User: One arginine of this target, a winged helix DNA-binding protein from Candidatus Nanohaloarchaeota archaeon SVXNc, lies among several side chains of a 92-residue minibinder. How do the two proteins fit together?

Target: MKSKTQSKARELFLKDKPTEIAIAVKRKPSLNARKISETTDTTYSHAVRVLNKMEKLDLLNSKRKGRSKKYSLTEKGDKLSEGLIETFGISPKESELERNLE

Starting binder: MSLEEALEEYKEFLKKVGKRFSRRIRRKLFIFYAMAKMGPDWVDIKDLEELVDEIEELIKKENGKASKKDYKKLIKLIKKIVKEIKKEKEEE

In silico complex, binder last:
């Protein structure tokens, strides 16, 4: 039952924005969802949805500090994000796209 | 051959011929790399094997620019990587 309802990492990262969000958290841990959405140029609601899915997949930890959640990668999330970053070197065209999101 | 060597061969293969595959297949090939790169301690091997099945199914329907030789080599590399991950898990 739980496996049927669990979003899988391979499905989540078929989209570009979840990859961008993972990288944003890797580069600057302890950002809140607002700052992550601004860094990745996506809506706040979309960023929250992706962050919740990543947390359910054990890719993120969240810690409430004051009135907002702060996010950081788990070891699993960090390993996966490293692999995602390395795919930029496989496809020069897609690597240029990811660099332009700086 | 080590897992690292198999992953490097896969990466180099995709650099050379990856454009010949459809975008749908390429995205799955990149995700396969990222998952396999996590290594035997962190990768969900069942999830990785399901991804291989998805890739094989897409290849059957593919009308891209890739040759039969390209697809055969792709499948060989993917299966070799999974075999190396399983081998390293069993050695622990």
């Amino acid at each position: 039952m739980k496996s049927k309802t669990q979003s899988k990492a391979r499905e989540l990262f078929l989209k570009d924005k979840p990859t961008e969000i993972a990288i944003a958290v890797k580069r600057k841990p302890s950002l809140n969802a607002r700052k992550i959405s601004e860094t990745t140029d996506t809506t706040y609601s979309h960023a929250v949805r992706v962050l919740n899915k990543m947390e359910k997949l054990d890719l993120l930890n969240s810690k409430r500090k004051g009135r907002s959640k702060k996010y950081s990668l788990t070891e699993k999330g960090d390993k996966l994000s490293e692999g995602l970053i390395e795919t930029f070197g496989i496809s020069p065209k897609e690597s240029e796209l990811e660099r332009n999101l700086e | 051959m080590s897992l690292e060597e198999a992953l490097e061969e896969y990466k180099e293969f995709l650099k050379k011929v990856g454009k010949r595959f459809s975008r749908r297949i390429r995205r799955k090939l990149f995700i396969f790399y990222a998952m396999a790169k996590m290594g035997p301690d962190w990768v969900d091997i069942k999830d990785l094997e399901e991804l291989v099945d998805e890739i094989e199914e897409l290849i059957k329907k593919e009308n891209g620019k890739a040759s039969k030789k390209d697809y055969k080599k792709l499948i060989k590399l993917i299966k070799k990587i999974v075999k190396e991950i399983k081998k390293e898990k069993e050695e622990e």

Advisor: That is the target's Arg10, which meets acidic and hydrophobic residues of binder helix 3. Binder helix 2 runs along the target's Lys76 to Ile90 stretch, and helix 1 touches that Ile90. All structures and binding outcomes here are computed, not measured. Each candidate is compared with the template, the best design so far, and mutations are always in the binder.

User: What happens with Tyr33 to Lys plus Glu54 to Arg?

Advisor: The modelled interaction gets much weaker, with no reliable placement of the binder. Tyr33 hydrogen-bonds to the target's Glu86, and Glu54 forms a salt bridge with its Arg10. Arg54 would set like charges together, but either mutation could be responsible.

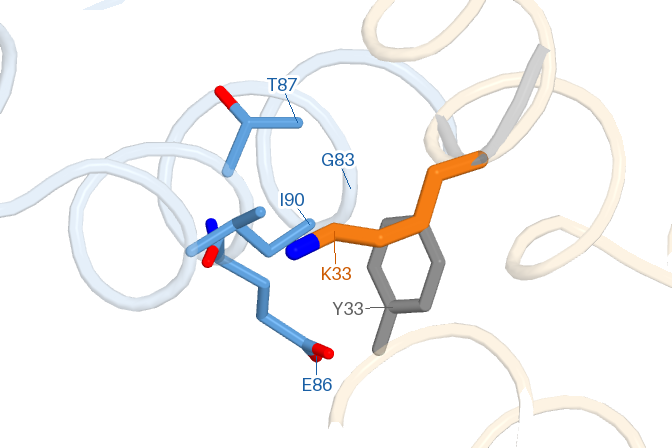
Tyr33 to Lys, overlaid on the template's pose near target Glu86 and Thr87, with the old side chain gray, the new orange and target residues blue. In every panel, a dashed line is a polar contact in that particular model; only those that persist from model to model count as bonds in the text.

User: And Glu54 to Val alone?

Advisor: It is expected to reduce affinity sharply, and the binding arrangement becomes uncertain. Valine cannot pair with the target's Arg10, which suggests that this salt bridge is an anchor.

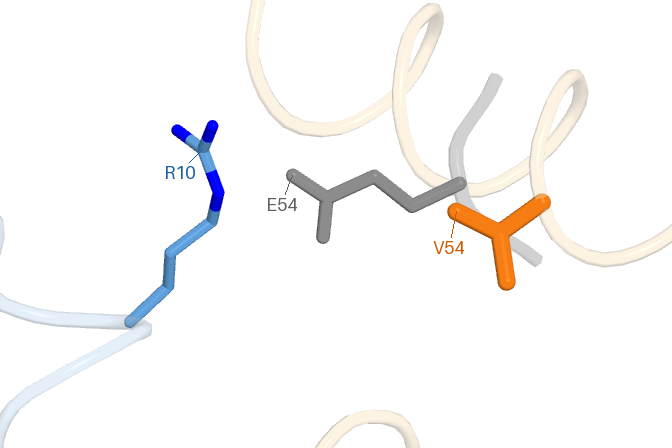
Glu54 to Val, overlaid on the template's pose beside target Arg10.

User: What about Ile31 to Tyr with Glu50 to Trp?

Advisor: Again the modelled interaction is far weaker, without a dependable pose. Ile31 nestles against the target's Arg10, Phe13 and Leu14, while Glu50 pairs with its Lys8 and Arg10. Either large ring might crowd this patch.

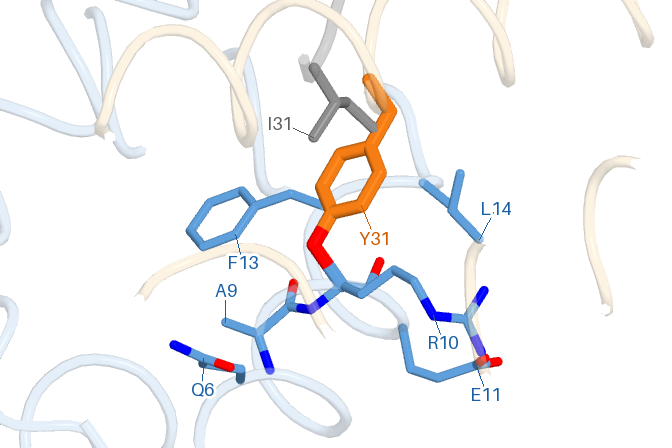
Ile31 to Tyr near target Arg10, Phe13 and Leu14.

User: How does Asp47 to Glu fare?

Advisor: This mutation is expected to enhance affinity, and the candidate becomes the template. Asp47 only forms a salt bridge with the target's Arg10. Glu47 keeps it, rests against Lys8 and Arg10, and hydrogen-bonds to the backbone of Ala9 and Arg10. The extra methylene probably supplies the reach.

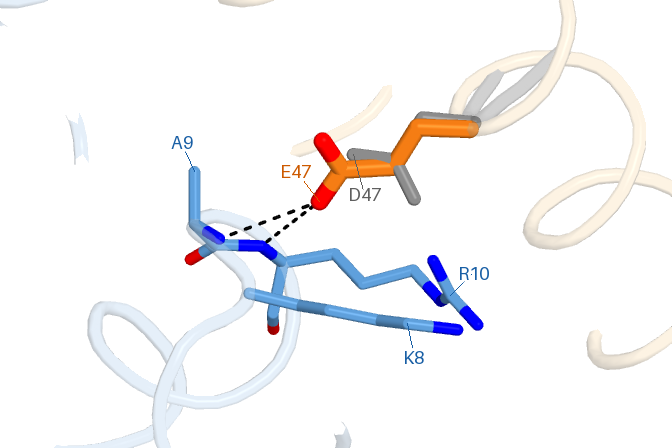
Asp47 to Glu beside target Lys8, Ala9 and Arg10.

User: What do Leu14 to Phe and Met38 to Arg do?

Advisor: They make the modelled interaction much weaker, leaving no trustworthy pose. The binder's Leu14 touches target Ile90, and Met38 lies against target Lys76, Lys79 and Leu80. Arginine may be repelled by those lysines, though the bulkier phenylalanine could also interfere.

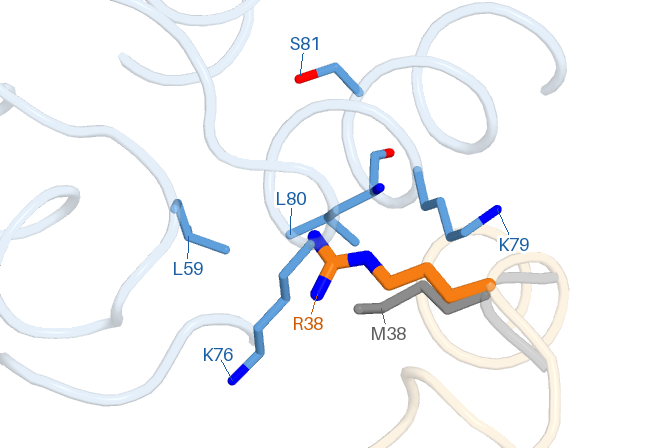
Met38 to Arg, overlaid on the template's pose near target Lys76, Lys79 and Leu80.

User: And Ala34 to Pro with Lys37 to Arg, in helix 2?

Advisor: The pair is expected to reduce affinity. Pro34 still touches the target's Gly83 and Leu84, but Arg37 trades the salt bridge with Glu86 for one with Glu82 and a hydrogen bond to the Lys79 backbone. The binder shifts, and its Lys11, Leu14 and Phe30 leave target Ile90. Proline may distort the helix, although its effect is not isolated.

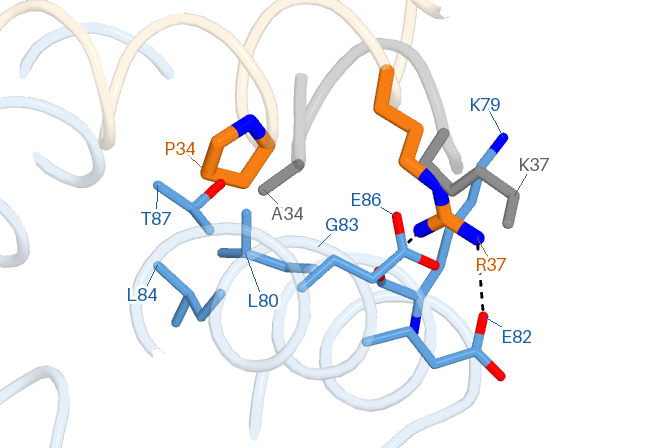
Ala34 to Pro and Lys37 to Arg near target Glu82, Gly83, Leu84 and Glu86.

User: What about Phe30 to Met with Glu50 to Leu?

Advisor: The modelled interaction gets stronger, so both mutations join Glu47 in the template. Met30 keeps the target's Thr87 and Ser91 and exchanges Ile90 for Phe88. Leu50 replaces a salt bridge with nonpolar contact against target Arg10. The binder resettles: its Arg23 reaches target Pro92 and its Arg26 hydrogen-bonds to the Ile90 backbone, while its Lys11 and Lys15 leave that residue. Methionine's flexibility may allow this fit, but neither mutation can be credited alone.

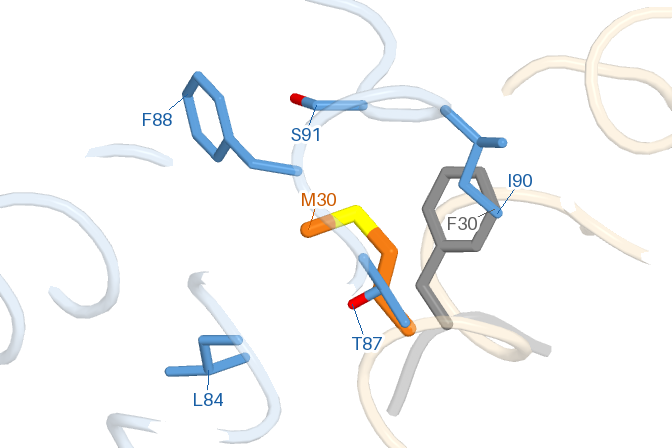
Phe30 to Met among target Thr87, Phe88, Ile90 and Ser91.

User: How about Trp42 to Gly with Lys46 to Asp?

Advisor: Predicted affinity is essentially unchanged, and the template stays. Trp42, in a loop, covers the target's Glu75, Lys76 and Lys79, whereas glycine only grazes Lys76. Position 46 has no lasting target contact either way. The ring seems dispensable in this combination.

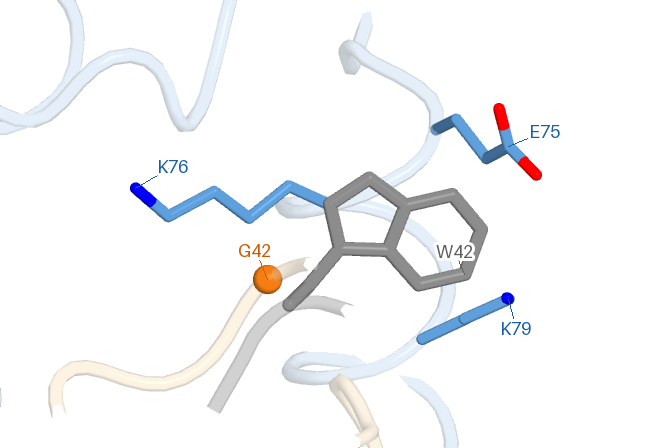
Trp42 to Gly near target Glu75, Lys76 and Lys79.

User: What does Met35 to Leu do?

Advisor: The modelled interaction gets weaker. Both side chains touch the target's Arg10, and the binder's Glu47 even gains contact there, so the contacts do not explain the decline.

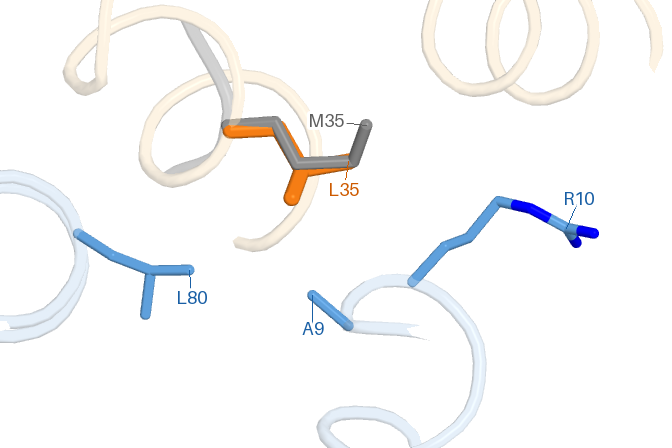
Met35 to Leu near target Ala9, Arg10 and Leu80.

User: And Lys28 to Tyr together with Met35 to Leu?

Advisor: This too is expected to reduce affinity. Tyr28 leans on the target's Leu14, which lysine only brushes, but the binder's Ile31 loses that same residue. Leu35 still meets target Arg10, while Glu47 moves from target Lys8 to Ser7. Tyrosine apparently does not make up for the leucine.

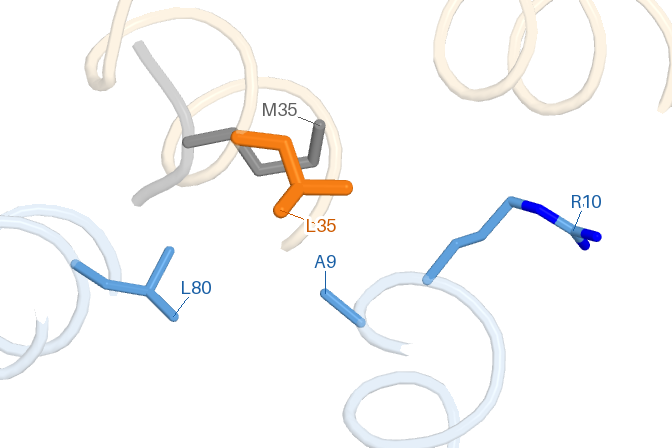
Met35 to Leu, in the candidate with Tyr28, near target Ala9, Arg10 and Leu80.

User: What if Lys28 to Tyr comes with Leu29 to Phe?

Advisor: A large reduction in affinity is expected. Tyr28 again meets the target's Leu14, while Phe29 loses leucine's faint touch on Ile90. The binder shifts, separating its Arg23, Met30 and Ile31 from target Pro92, Ser91 and Leu14, respectively. The added bulk may unseat helix 2.

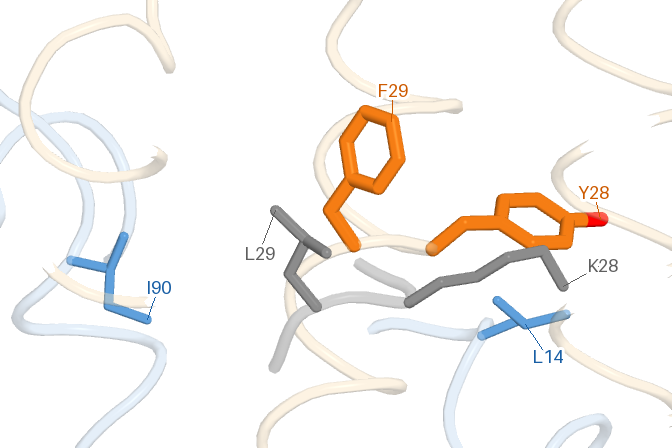
Lys28 to Tyr and Leu29 to Phe with target Leu14 and Ile90.

User: What about Met1 to Pro?

Advisor: The modelled interaction stays about the same, and the mutation is not kept. Neither residue at this end of the binder holds a contact with the target.

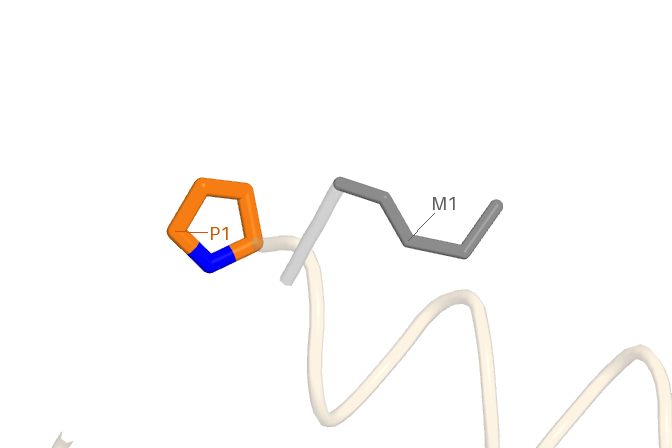
Met1 to Pro, with the template overlaid on the new pose and no target residue close enough to draw.

User: How does Lys37 to His fare?

Advisor: It makes the modelled interaction much weaker. Lys37 forms salt bridges with the target's Glu82 and Glu86. Histidine, shorter and mostly neutral, instead meets Leu80 and the Lys76 backbone in a shifted pose, and the binder's Arg23 and Arg26 lose their contact with target Pro92 and hydrogen bond to Ile90. Lysine probably helps hold helix 2 in register.

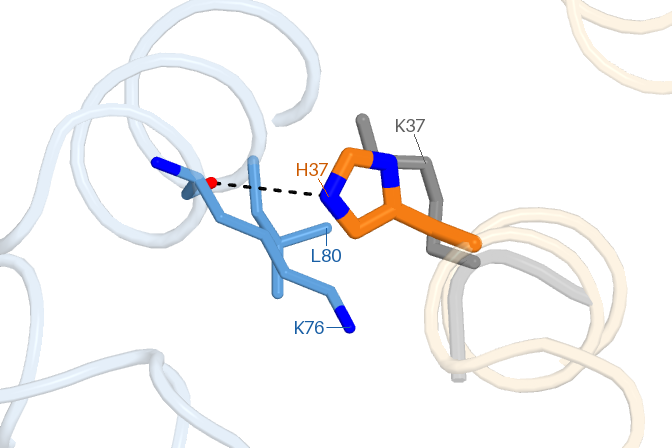
Lys37 to His near target Lys76 and Leu80, with the template overlaid on the new pose.

User: And Leu14 to Gln with Arg27 to Lys?

Advisor: Together they are expected to reduce affinity greatly. Polar Gln14 hardly reaches the target's Ile90. Lys27 keeps the salt bridge with target Asp16 but loses arginine's contact with target Leu14. The binder moves toward target Gln6, and its Arg26 leaves Ile90. Lost nonpolar contact at either position may be the cause.

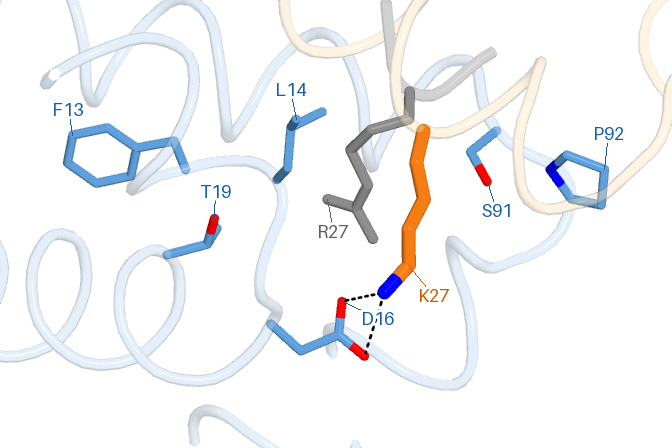
Arg27 to Lys near target Phe13, Leu14 and Asp16.

User: What does Met30 to Leu do?

Advisor: The modelled interaction gets far weaker. Leucine keeps the target's Thr87 but misses Phe88 and Ser91, and the binder's Arg23 and Arg26 let go of target Pro92 and Ile90. Both methionine and the original phenylalanine extend to Ser91, so reach seems to matter beyond hydrophobicity alone.

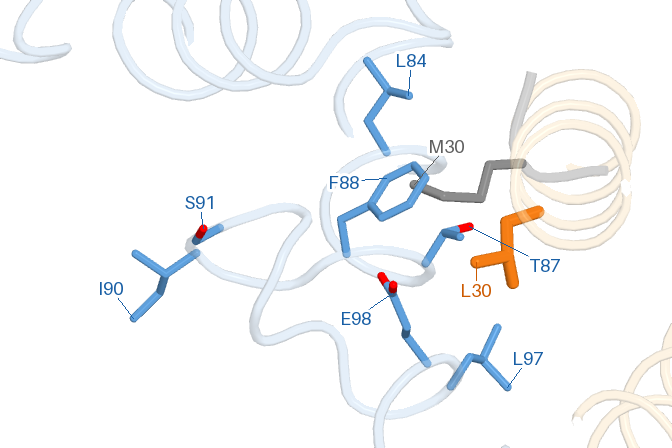
Met30 to Leu near target Thr87, Phe88 and Ser91.

User: What about Lys19 to Ile with Ala34 to Tyr?

Advisor: Affinity is expected to fall steeply, and no convincing pose emerges. Lys19 only skims the target's Gly89 and Ile90, while Ala34 sits snugly against its Leu80, Gly83 and Leu84. Tyrosine probably has no room there, though Ile19 may contribute.

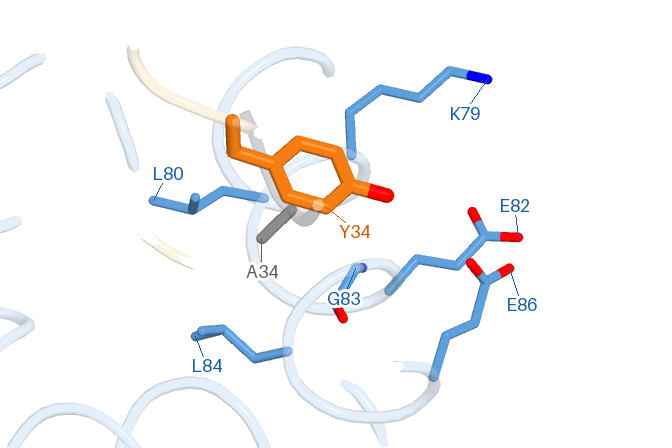
Ala34 to Tyr near target Leu80, Gly83 and Leu84.

User: And Trp42 to Asn with Lys46 to Asp?

Advisor: Here the modelled interaction is much weaker. Asn42 makes only glancing contact with the target's Gln6 and Lys76, and Asp46 remains unengaged. The binder's Met30, Lys37 and Glu47 lose target Ser91, Gly83 and Lys8, respectively. Since Gly42 is tolerated with the same Asp46, asparagine itself appears responsible, rather than the missing ring. It may suit the loop's shape less well.

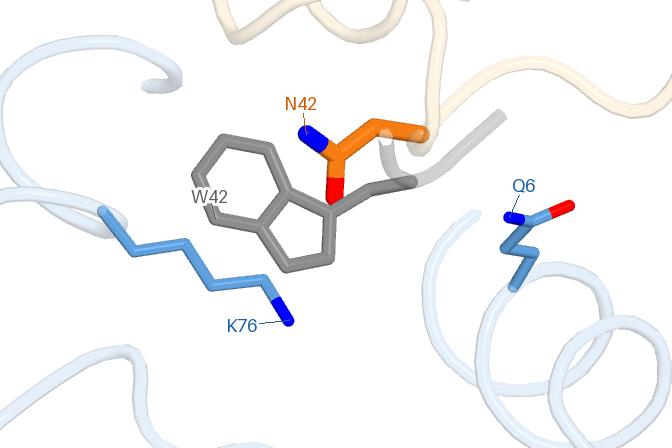
Trp42 to Asn near target Gln6 and Lys76, with the template overlaid on the new pose.

User: What happens with Trp42 to Lys and Leu51 to Tyr?

Advisor: They are expected to reduce affinity sharply, and the binder's position is left in doubt. Lys42 would face the target's Lys76 and Lys79, while Tyr51 would enlarge a side chain lying against its Arg10. Repulsion and crowding are both plausible.

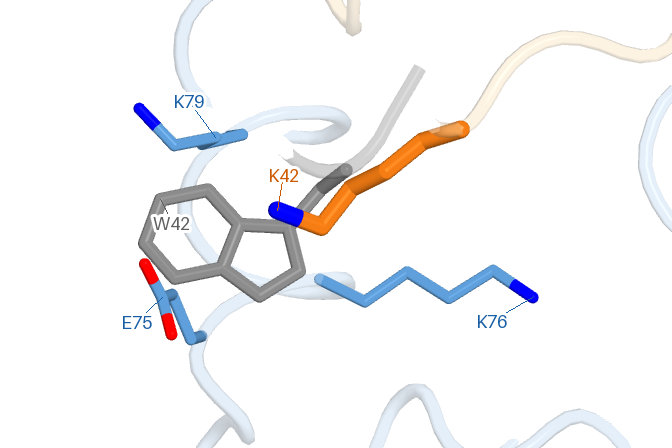
Trp42 to Lys near target Glu75, Lys76 and Lys79.

User: Which design is best overall, and what does this target want?

Advisor: The best carries Phe30 to Met, Asp47 to Glu and Glu50 to Leu. Its modelled interaction is much stronger than the starting binder's, and its interface is predicted with confidence.

Final binder: MSLEEALEEYKEFLKKVGKRFSRRIRRKLMIFYAMAKMGPDWVDIKELELLVDEIEELIKKENGKASKKDYKKLIKLIKKIVKEIKKEKEEE

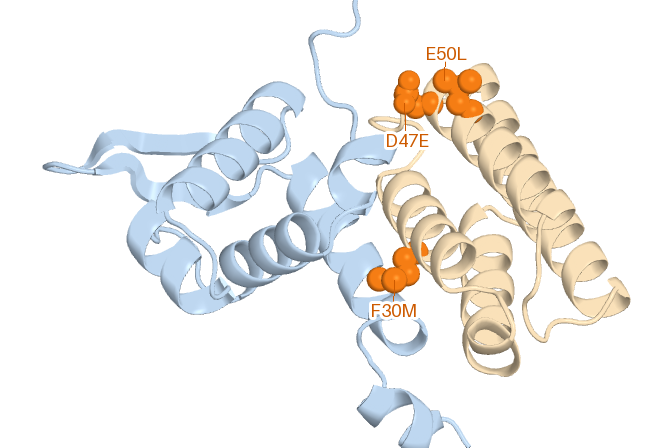
The final complex, with the target pale blue, the binder pale orange and the side chains that differ from the start as orange spheres.

Around the target's Arg10, the predictions favor glutamates at binder positions 47 and 54, with nonpolar Ile31, Met35, Leu50 and Leu51 alongside. Along the target's Lys76 to Glu86 stretch, they favor a long, positive Lys37 for the glutamates, hydrogen-bonding Tyr33, small Ala34 and uncharged Met38. Near target Thr87 to Pro92, they favor a long, flexible Met30, supported by the binder's Leu14, Arg23 and Arg26, while Arg27 pairs with target Asp16. Several of these preferences rest only on paired mutations or on contacts.

The predictions argue against removing the acid at binder position 54, or placing leucine at 30 or 35, histidine at 37 or asparagine at 42. More tentatively, they disfavor proline within helix 2, large rings at tight positions such as 31, 34 and 51, and positive charges facing the target's Arg10, Lys76 or Lys79.